# Minibinder edits against a Clostridium UspA domain

The starting design, a 63-residue minibinder, lies along an exposed strand of a UspA domain-containing protein from Clostridium, with a helix on either side. Nothing here is measured: all structures and effects on binding are model predictions.

Target: MFYMTKKKILVPLDGTDRSMHSLDWLKKLFKEDKVTITLMTIREIVMANDMTITNSTIEQAQKDTDEILDKAEKKLEGYEVEKYSDFGSAPDKILLKSKLDNYDVIIMTKSNKKGLARIIGSVTNKVLKNADTLVIVVPE

Starting binder: MNSDKILRKLEESFEADDDNLIVVFLRLNDGKSRFYFFDADEEEEKIIEFIEEIFEEFRRFRK

Predicted complex (target, then binder):
């Protein structure tokens, strides 16, 4: 008889339907009793000229991230799930979280070019170049 | 270094709009990187088996 330590999975989410589809792949690839999952969202607060970051701006950003994380958690019924949010640069925060908490795998999706202009490849590229964990990039 | 070449292949995959690929990336202890590409529609069971093998091998090297 052996005891398997559950594999720790980090799943960055940006609130798009594409990033939510990574959860469907996670469920196909990993059994509920074999993994623990951290759902992670990073919000970048962009300051407009002459605007000050206020408590209400931070509260709205947190509410938005809570909605993203709650929606994702509902898709993972039966899994052991932790929700995590942070502010800052997405690739830097993903890499930092991955190193600090010793994840076994990061699951990411490809960019939705129609929704966002571009840069999802840049985030994925930076994570792949610097991650010490296994990285799985799934399609939509 | 071979990791740059592999990253270009990954970037080309994203640019070719090949939405049917799963990419598994593994950084080796010698500083080299490996990419594994799977057809998401055709190779699901192979992907699961491969990931389990990688986890066993990868765990041994993450001392």
């Amino acid at each position: 008889m052996f005891y398997m330590t559950k594999k720790k999975i980090l799943v960055p989410l940006d609130g798009t339907d594409r990033s939510m589809h990574s959860l469907d792949w996670l469920k196909k690839l990993f059994k509920e009793d074999k993994v623990t999952i951290t759902l992670m969202t990073i919000r970048e607060i962009v300051m407009a000229n002459d605007m000050t970051i206020t408590n209400s701006t931070i509260e709205q950003a947190q509410k938005d991230t809570d909605e993203i994380l709650d929606k994702a958690e509902k898709k993972l019924e039966g899994y052991e799930v932790e929700k995590y949010s942070d502010f800052g640069s997405a690739p830097d925060k993903i890499l930092l979280k991955s190193k600090l908490d010793n994840y076994d795998v990061i699951i990411m999706t490809k960019s939705n070019k129609k929704g966002l202009a571009r840069i999802i490849g840049s985030v994925t590229n930076k994570v792949l170049k610097n991650a010490d964990t296994l990285v799985i990039v799934v399609p939509e | 270094m071979n990791s740059d070449k592999i990253l270009r292949k990954l970037e080309e995959s994203f640019e070719a709009d090949d939405d049917n690929l799963i990419v598994v990336f593994l950084r080796l202890n010698d500083g080299k990187s490996r990419f594994y590409f799977f057809d998401a529609d055709e190779e699901e069971e192979k992907i699961i088996e491969f990931i389990e093998e990688i986890f066993e091998e990868f765990r041994r090297f993450r001392k």

The binder's first strand pairs with the target through backbone hydrogen bonds, V23 to target V137 and F25 to target V135. Its first helix meets target K110, N125 and K129, and its second covers a hydrophobic patch including target L29, F30, V105 and L134.

Each step modifies the reference, the best design so far. Edited positions belong to the binder, and their contact partners to the target.

## Step 1

The edit is D to N at position 19, a loop residue that grazes target P139 and E140. It is expected to leave the complex about as strong. N19 hydrogen-bonds to target K110, but binder R62 loses a backbone bond to target Y103, possibly offsetting this.

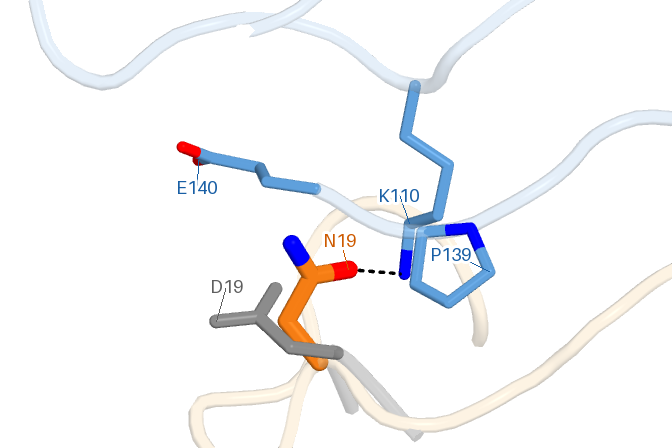
D to N at position 19 near target K110, P139 and E140, with the old side chain gray, the new one orange and target residues blue. Only one of the repeated predictions is pictured each time, with dashes for its possible hydrogen bonds; the text follows the consensus of the predictions, so the two can differ.

## Step 2

I to R at position 22 replaces a strand residue resting on target W25 and P139. The prediction is a loss of binding. No reliable pose emerges; a long, charged side chain probably suits this nonpolar surface poorly.

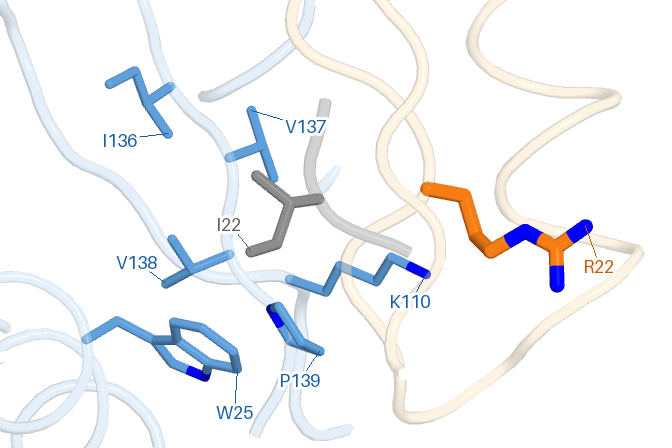
I to R at position 22, overlaid on the earlier pose, near target W25, I136 and P139.

## Step 3

This step combines I to R at position 22, A to R at 40, F to A at 55 and R to V at 59. I22 and loop residue A40 touch target W25. In the second helix, F55 contacts target K7, F30, V105 and L134, while R59 has no steady partner.

Predicted affinity falls sharply, and the pose is uncertain. Charges beside W25 and the loss of a large hydrophobic side chain may both add to the cost.

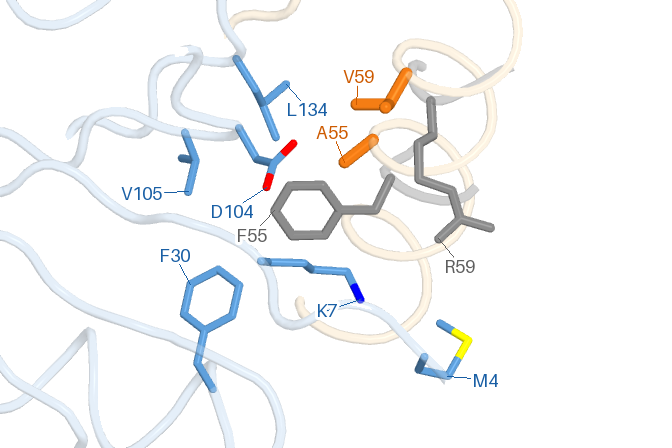
F to A at position 55 and R to V at 59, overlaid on the earlier pose, near target K7, F30, V105 and L134.

## Step 4

The edits are V to M at position 23, R to L at 27, I to Y at 48 and F to S at 58. V23 pairs with target V137, and R27 bonds to the backbone of target K129 and A131. I48 touches target L29, and F58 covers target T133 and L134.

Following these edits, modelled binding is impaired. Without a dependable pose the cause is unclear, though serine offers little of phenylalanine's packing surface.

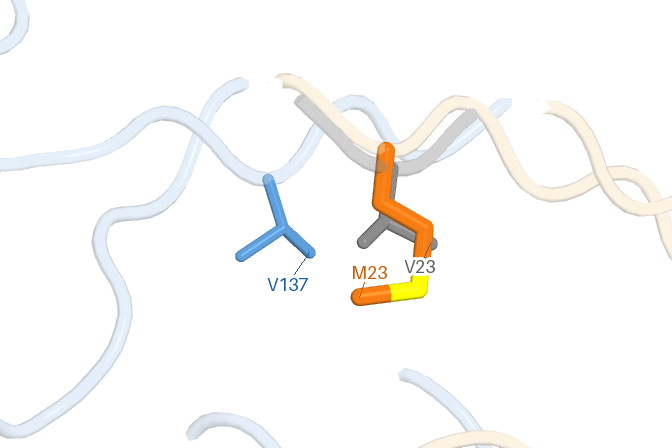
V to M at position 23 beside target V137.

## Step 5

D to Q at position 19 accompanies V to M at 24 and F to M at both 35 and 55. D19 grazes target P139 and E140, V24 touches target L134 and I136, F35 has no steady partner, and F55 sits on the hydrophobic patch.

In this model, binding appears no better or worse. M24 retains target I136 and M55 retains K7 and V105, while binder R27 gains a salt bridge to target D132. Methionine seems to preserve enough nonpolar packing.

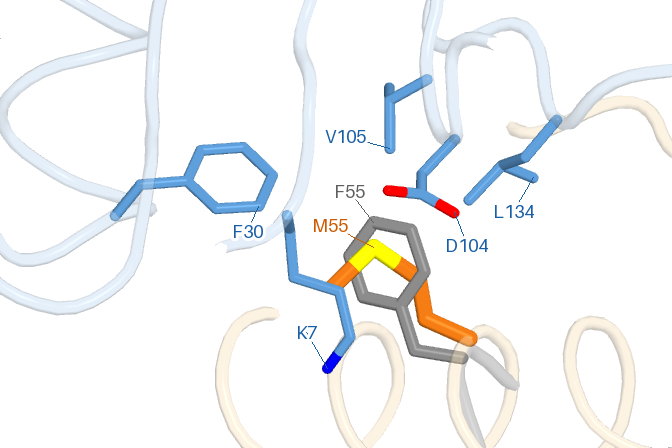
F to M at position 55 among target K7, F30, V105 and L134.

## Step 6

R to P at position 27 replaces the side chain at the end of the first strand that bonds to the backbone of target K129 and A131. This edit is expected to strengthen the complex, and the variant becomes the reference.

P27 lies against target D132, T133 and L134. Its compact ring may fit this spot and stiffen the backbone, outweighing the lost hydrogen bonds and some lost packing elsewhere.

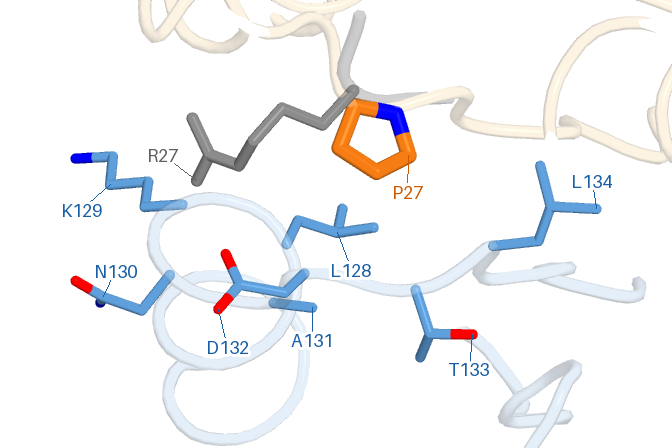
R to P at position 27 beside target K129, A131, D132, T133 and L134.

## Step 7

The edits are D to N at position 19, L to V at 21, P to G at 27 and F to H at 58. D19 and L21 lightly touch the region around target P139, while P27 and F58 both rest on target T133 and L134.

The computed result is a loss. The pose shifts, G27 only brushes target V123 and D132, and H58 moves to D132. Added flexibility and less cover over L134 are plausible causes.

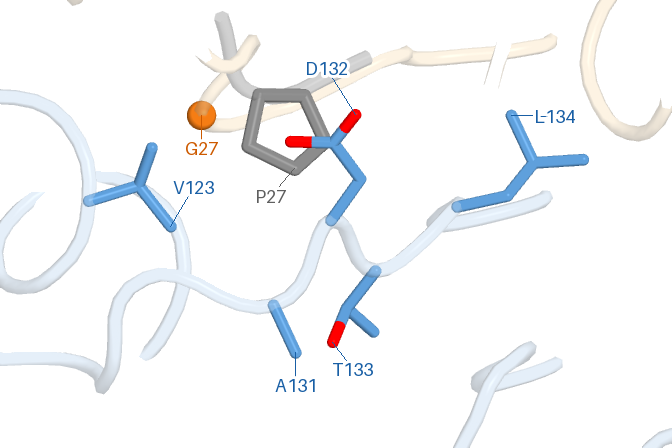
P to G at position 27 near target V123, D132, T133 and L134.

## Step 8

F to M at position 25 is paired with A to T at 40. F25 contacts target L128 and V135, and A40 contacts target W25. Predicted affinity increases, and both edits enter the reference.

M25 keeps the strand pairing and also reaches target A131, while T40 adds target P139. Either may fill space better; their contributions are not separated.

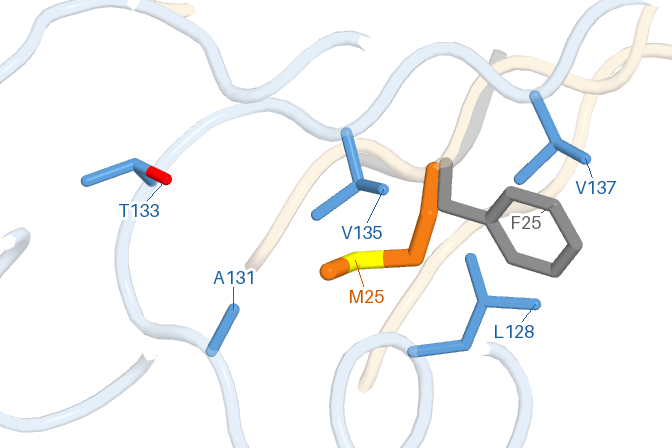
F to M at position 25 among target L128, A131 and V135.

## Step 9

This step makes L to A at position 21, V to F at 23, I to Y at 48 and F to W at 58. L21 grazes target V137 through P139, V23 pairs with V137, I48 touches L29, and F58 covers T133 and L134.

Following these edits, modelled binding is far weaker. The substituted residues keep their partners, but binder M25's neighbours L26 and P27 leave target L134, and binder D19 loses a salt bridge to target K110. The added bulk may disturb the fit, though the contacts hardly explain so large a drop.

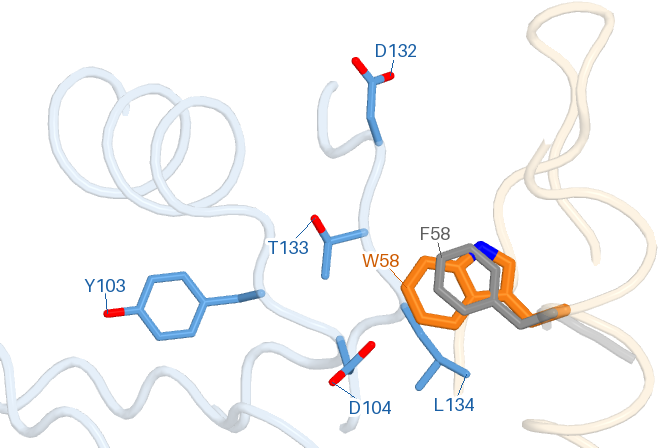
F to W at position 58 near target D104, T133 and L134.

## Step 10

P to R at position 27 comes with I to V at 48. P27 lies on target D132 through L134, and I48 on target L29. The model leaves this variant worse at binding.

R27 bonds to the backbone of target L128, K129 and A131, and V48 still touches L29. Losing proline is the likely cost, consistent with step 6, though valine may contribute.

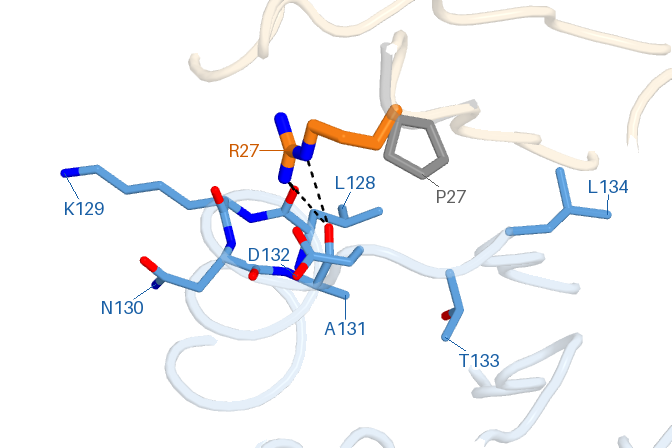
P to R at position 27 beside target L128, K129, A131 and L134.

## Step 11

The edits are F to N at position 14, where the first helix touches target K110, and V to Y at 23, which pairs with target V137. The complex is expected to remain about as strong.

N14 has no steady partner, whereas Y23 keeps the pairing and reaches target K110 and I120. One aromatic ring may compensate for the other.

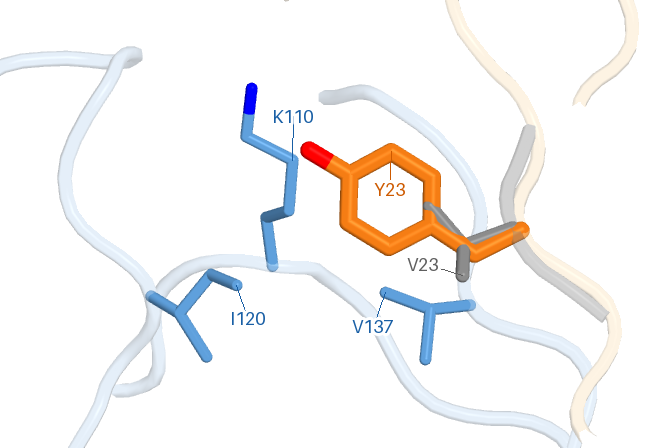
V to Y at position 23 near target K110, I120 and V137.

## Step 12

S to A at position 3 alters a first-helix residue with no lasting target contact. The prediction is essentially no change. A3 only skims target K129, suggesting a peripheral position.

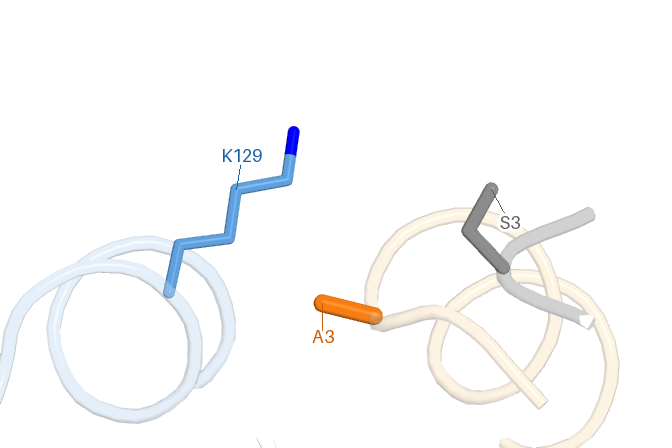
S to A at position 3 near target K129, with the old binder overlaid on the new pose.

## Step 13

I to V at position 47 shortens a second-helix residue that grazes target L29. Predicted affinity decreases. V47 loses that contact, but so light a touch explains little; isoleucine may also support the binder's own core.

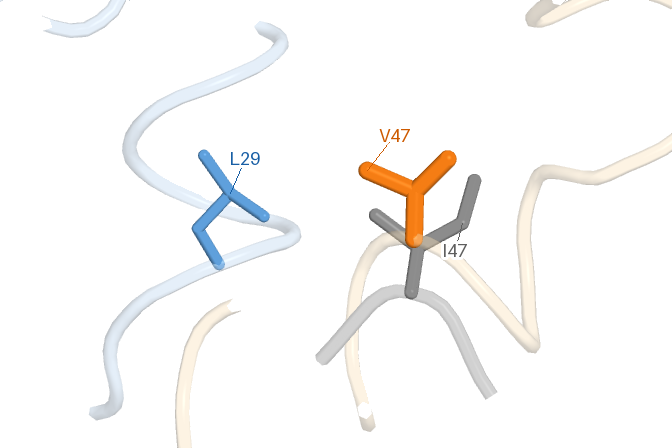
I to V at position 47 near target L29.

## Step 14

L to V at position 21 changes a strand residue that brushes target V137, V138 and P139. Following the edit, modelled binding is about the same. V21 still skims V137 and P139, so the extra length seems dispensable.

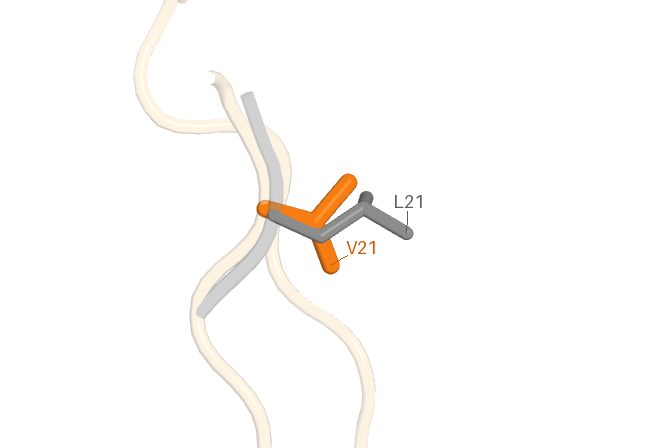
L to V at position 21, with no target residue close enough to be drawn.

## Step 15

F to L at position 55 is combined with F to W at 58. F55 contacts target K7, F30, D104, V105 and L134, and F58 contacts T133 and L134. In this model, binding appears largely unaffected.

L55 retains only F30 and L134, while W58 keeps its packing and bonds to the backbone of target D104. The larger ring may offset the smaller neighbour.

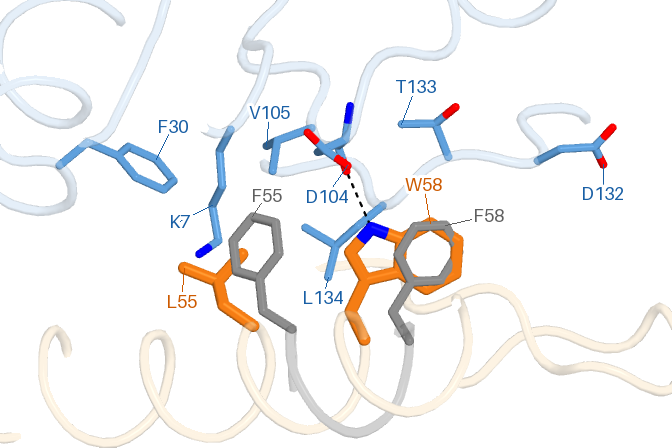
F to L at position 55 and F to W at 58 near target F30, D104, T133 and L134.

## Step 16

D to N at position 19 returns, with D19 now touching target P139 and forming a salt bridge to K110. Little change in binding is expected. N19 keeps P139 and hydrogen-bonds to K110, so a neutral polar group apparently suffices.

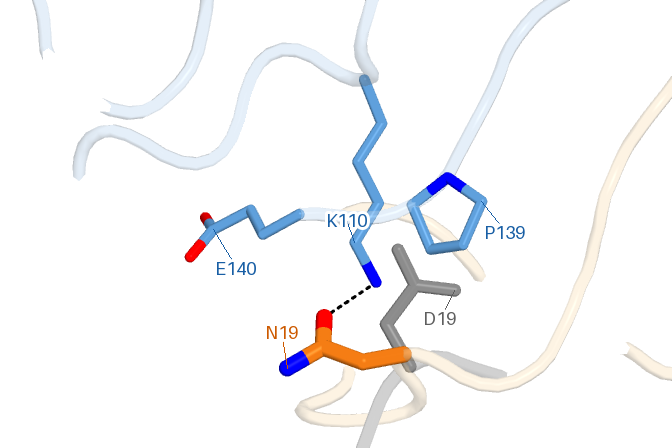
D to N at position 19 near target K110, P139 and E140.

## Step 17

F to Y at position 55 adds a hydroxyl to the ring contacting target K7, F30, D104, V105 and L134. The computed result is no clear change. Y55 keeps all but F30, which probably preserves enough packing.

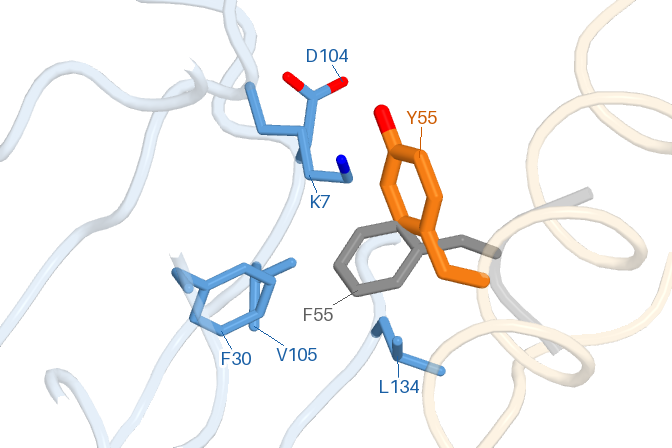
F to Y at position 55 among target K7, F30, D104, V105 and L134.

## Step 18

The edits are L to V at position 7, L to M at 26, D to R at 41 and E to I at 44. L7 touches target K129, L26 touches target L134, loop residue D41 has no steady partner, and E44 forms a salt bridge with target K28.

Predicted affinity increases, and all four edits are kept. V7 adds target N125, M26 retains L134, R41 remains without a partner, and I44 grazes target W25 and L29. A more nonpolar interface edge may help, but no edit is isolated.

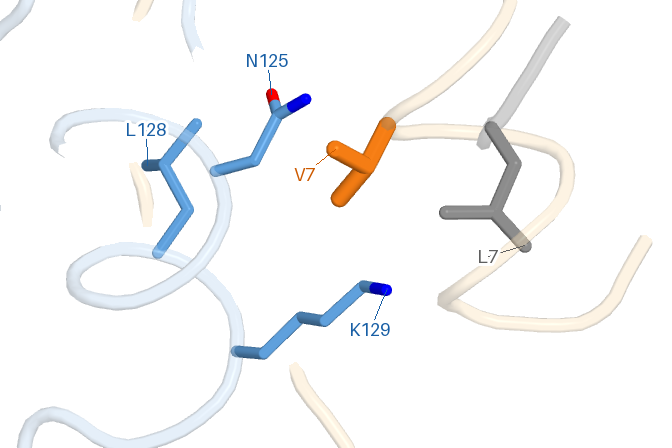
L to V at position 7 near target N125, L128 and K129.

## Final design and target preferences

The best design carries the edits from steps 6, 8 and 18. It has a confidently modelled interface and is predicted to bind far better than the start.

Final binder: MNSDKIVRKLEESFEADDDNLIVVMMPLNDGKSRFYFFDTREEIEKIIEFIEEIFEEFRRFRK

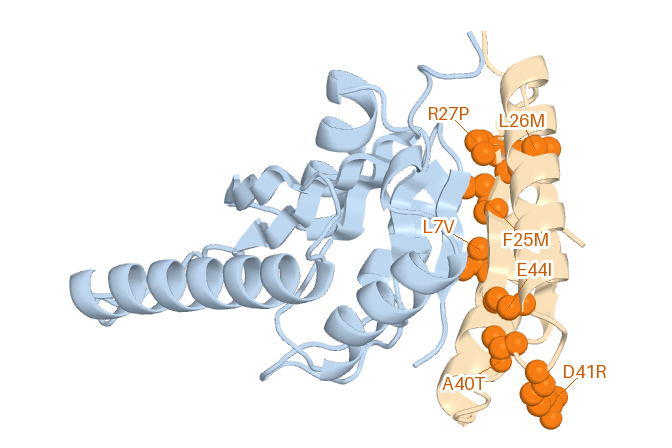
The final complex, with the target pale blue, the binder pale orange and side chains that differ from the start as orange spheres.

The predictions favor a strand that pairs with target V135 and V137 through binder positions 23 and 25, with nonpolar side chains at 22 and 24 through 26. Proline at 27, against target D132 through L134, is the one gain traced to a single edit. Methionine at 25 and threonine at 40 are favored as a pair.

On the second helix, the predictions favor isoleucine at 47, aliphatic residues at 48 and 51 over target L29, a sizeable hydrophobic residue at 55 and a large aromatic at 58 over target L134. Polar contacts line the rim, including binder E11 with target N125 and D19 with target K110, where asparagine serves about as well.

The predictions argue against arginine at 22 or 27 and valine at 47. Alanine at 55, glycine at 27, serine or histidine at 58, and tyrosine at 48 occur only in combinations predicted to bind worse, so they warrant caution without being individually to blame.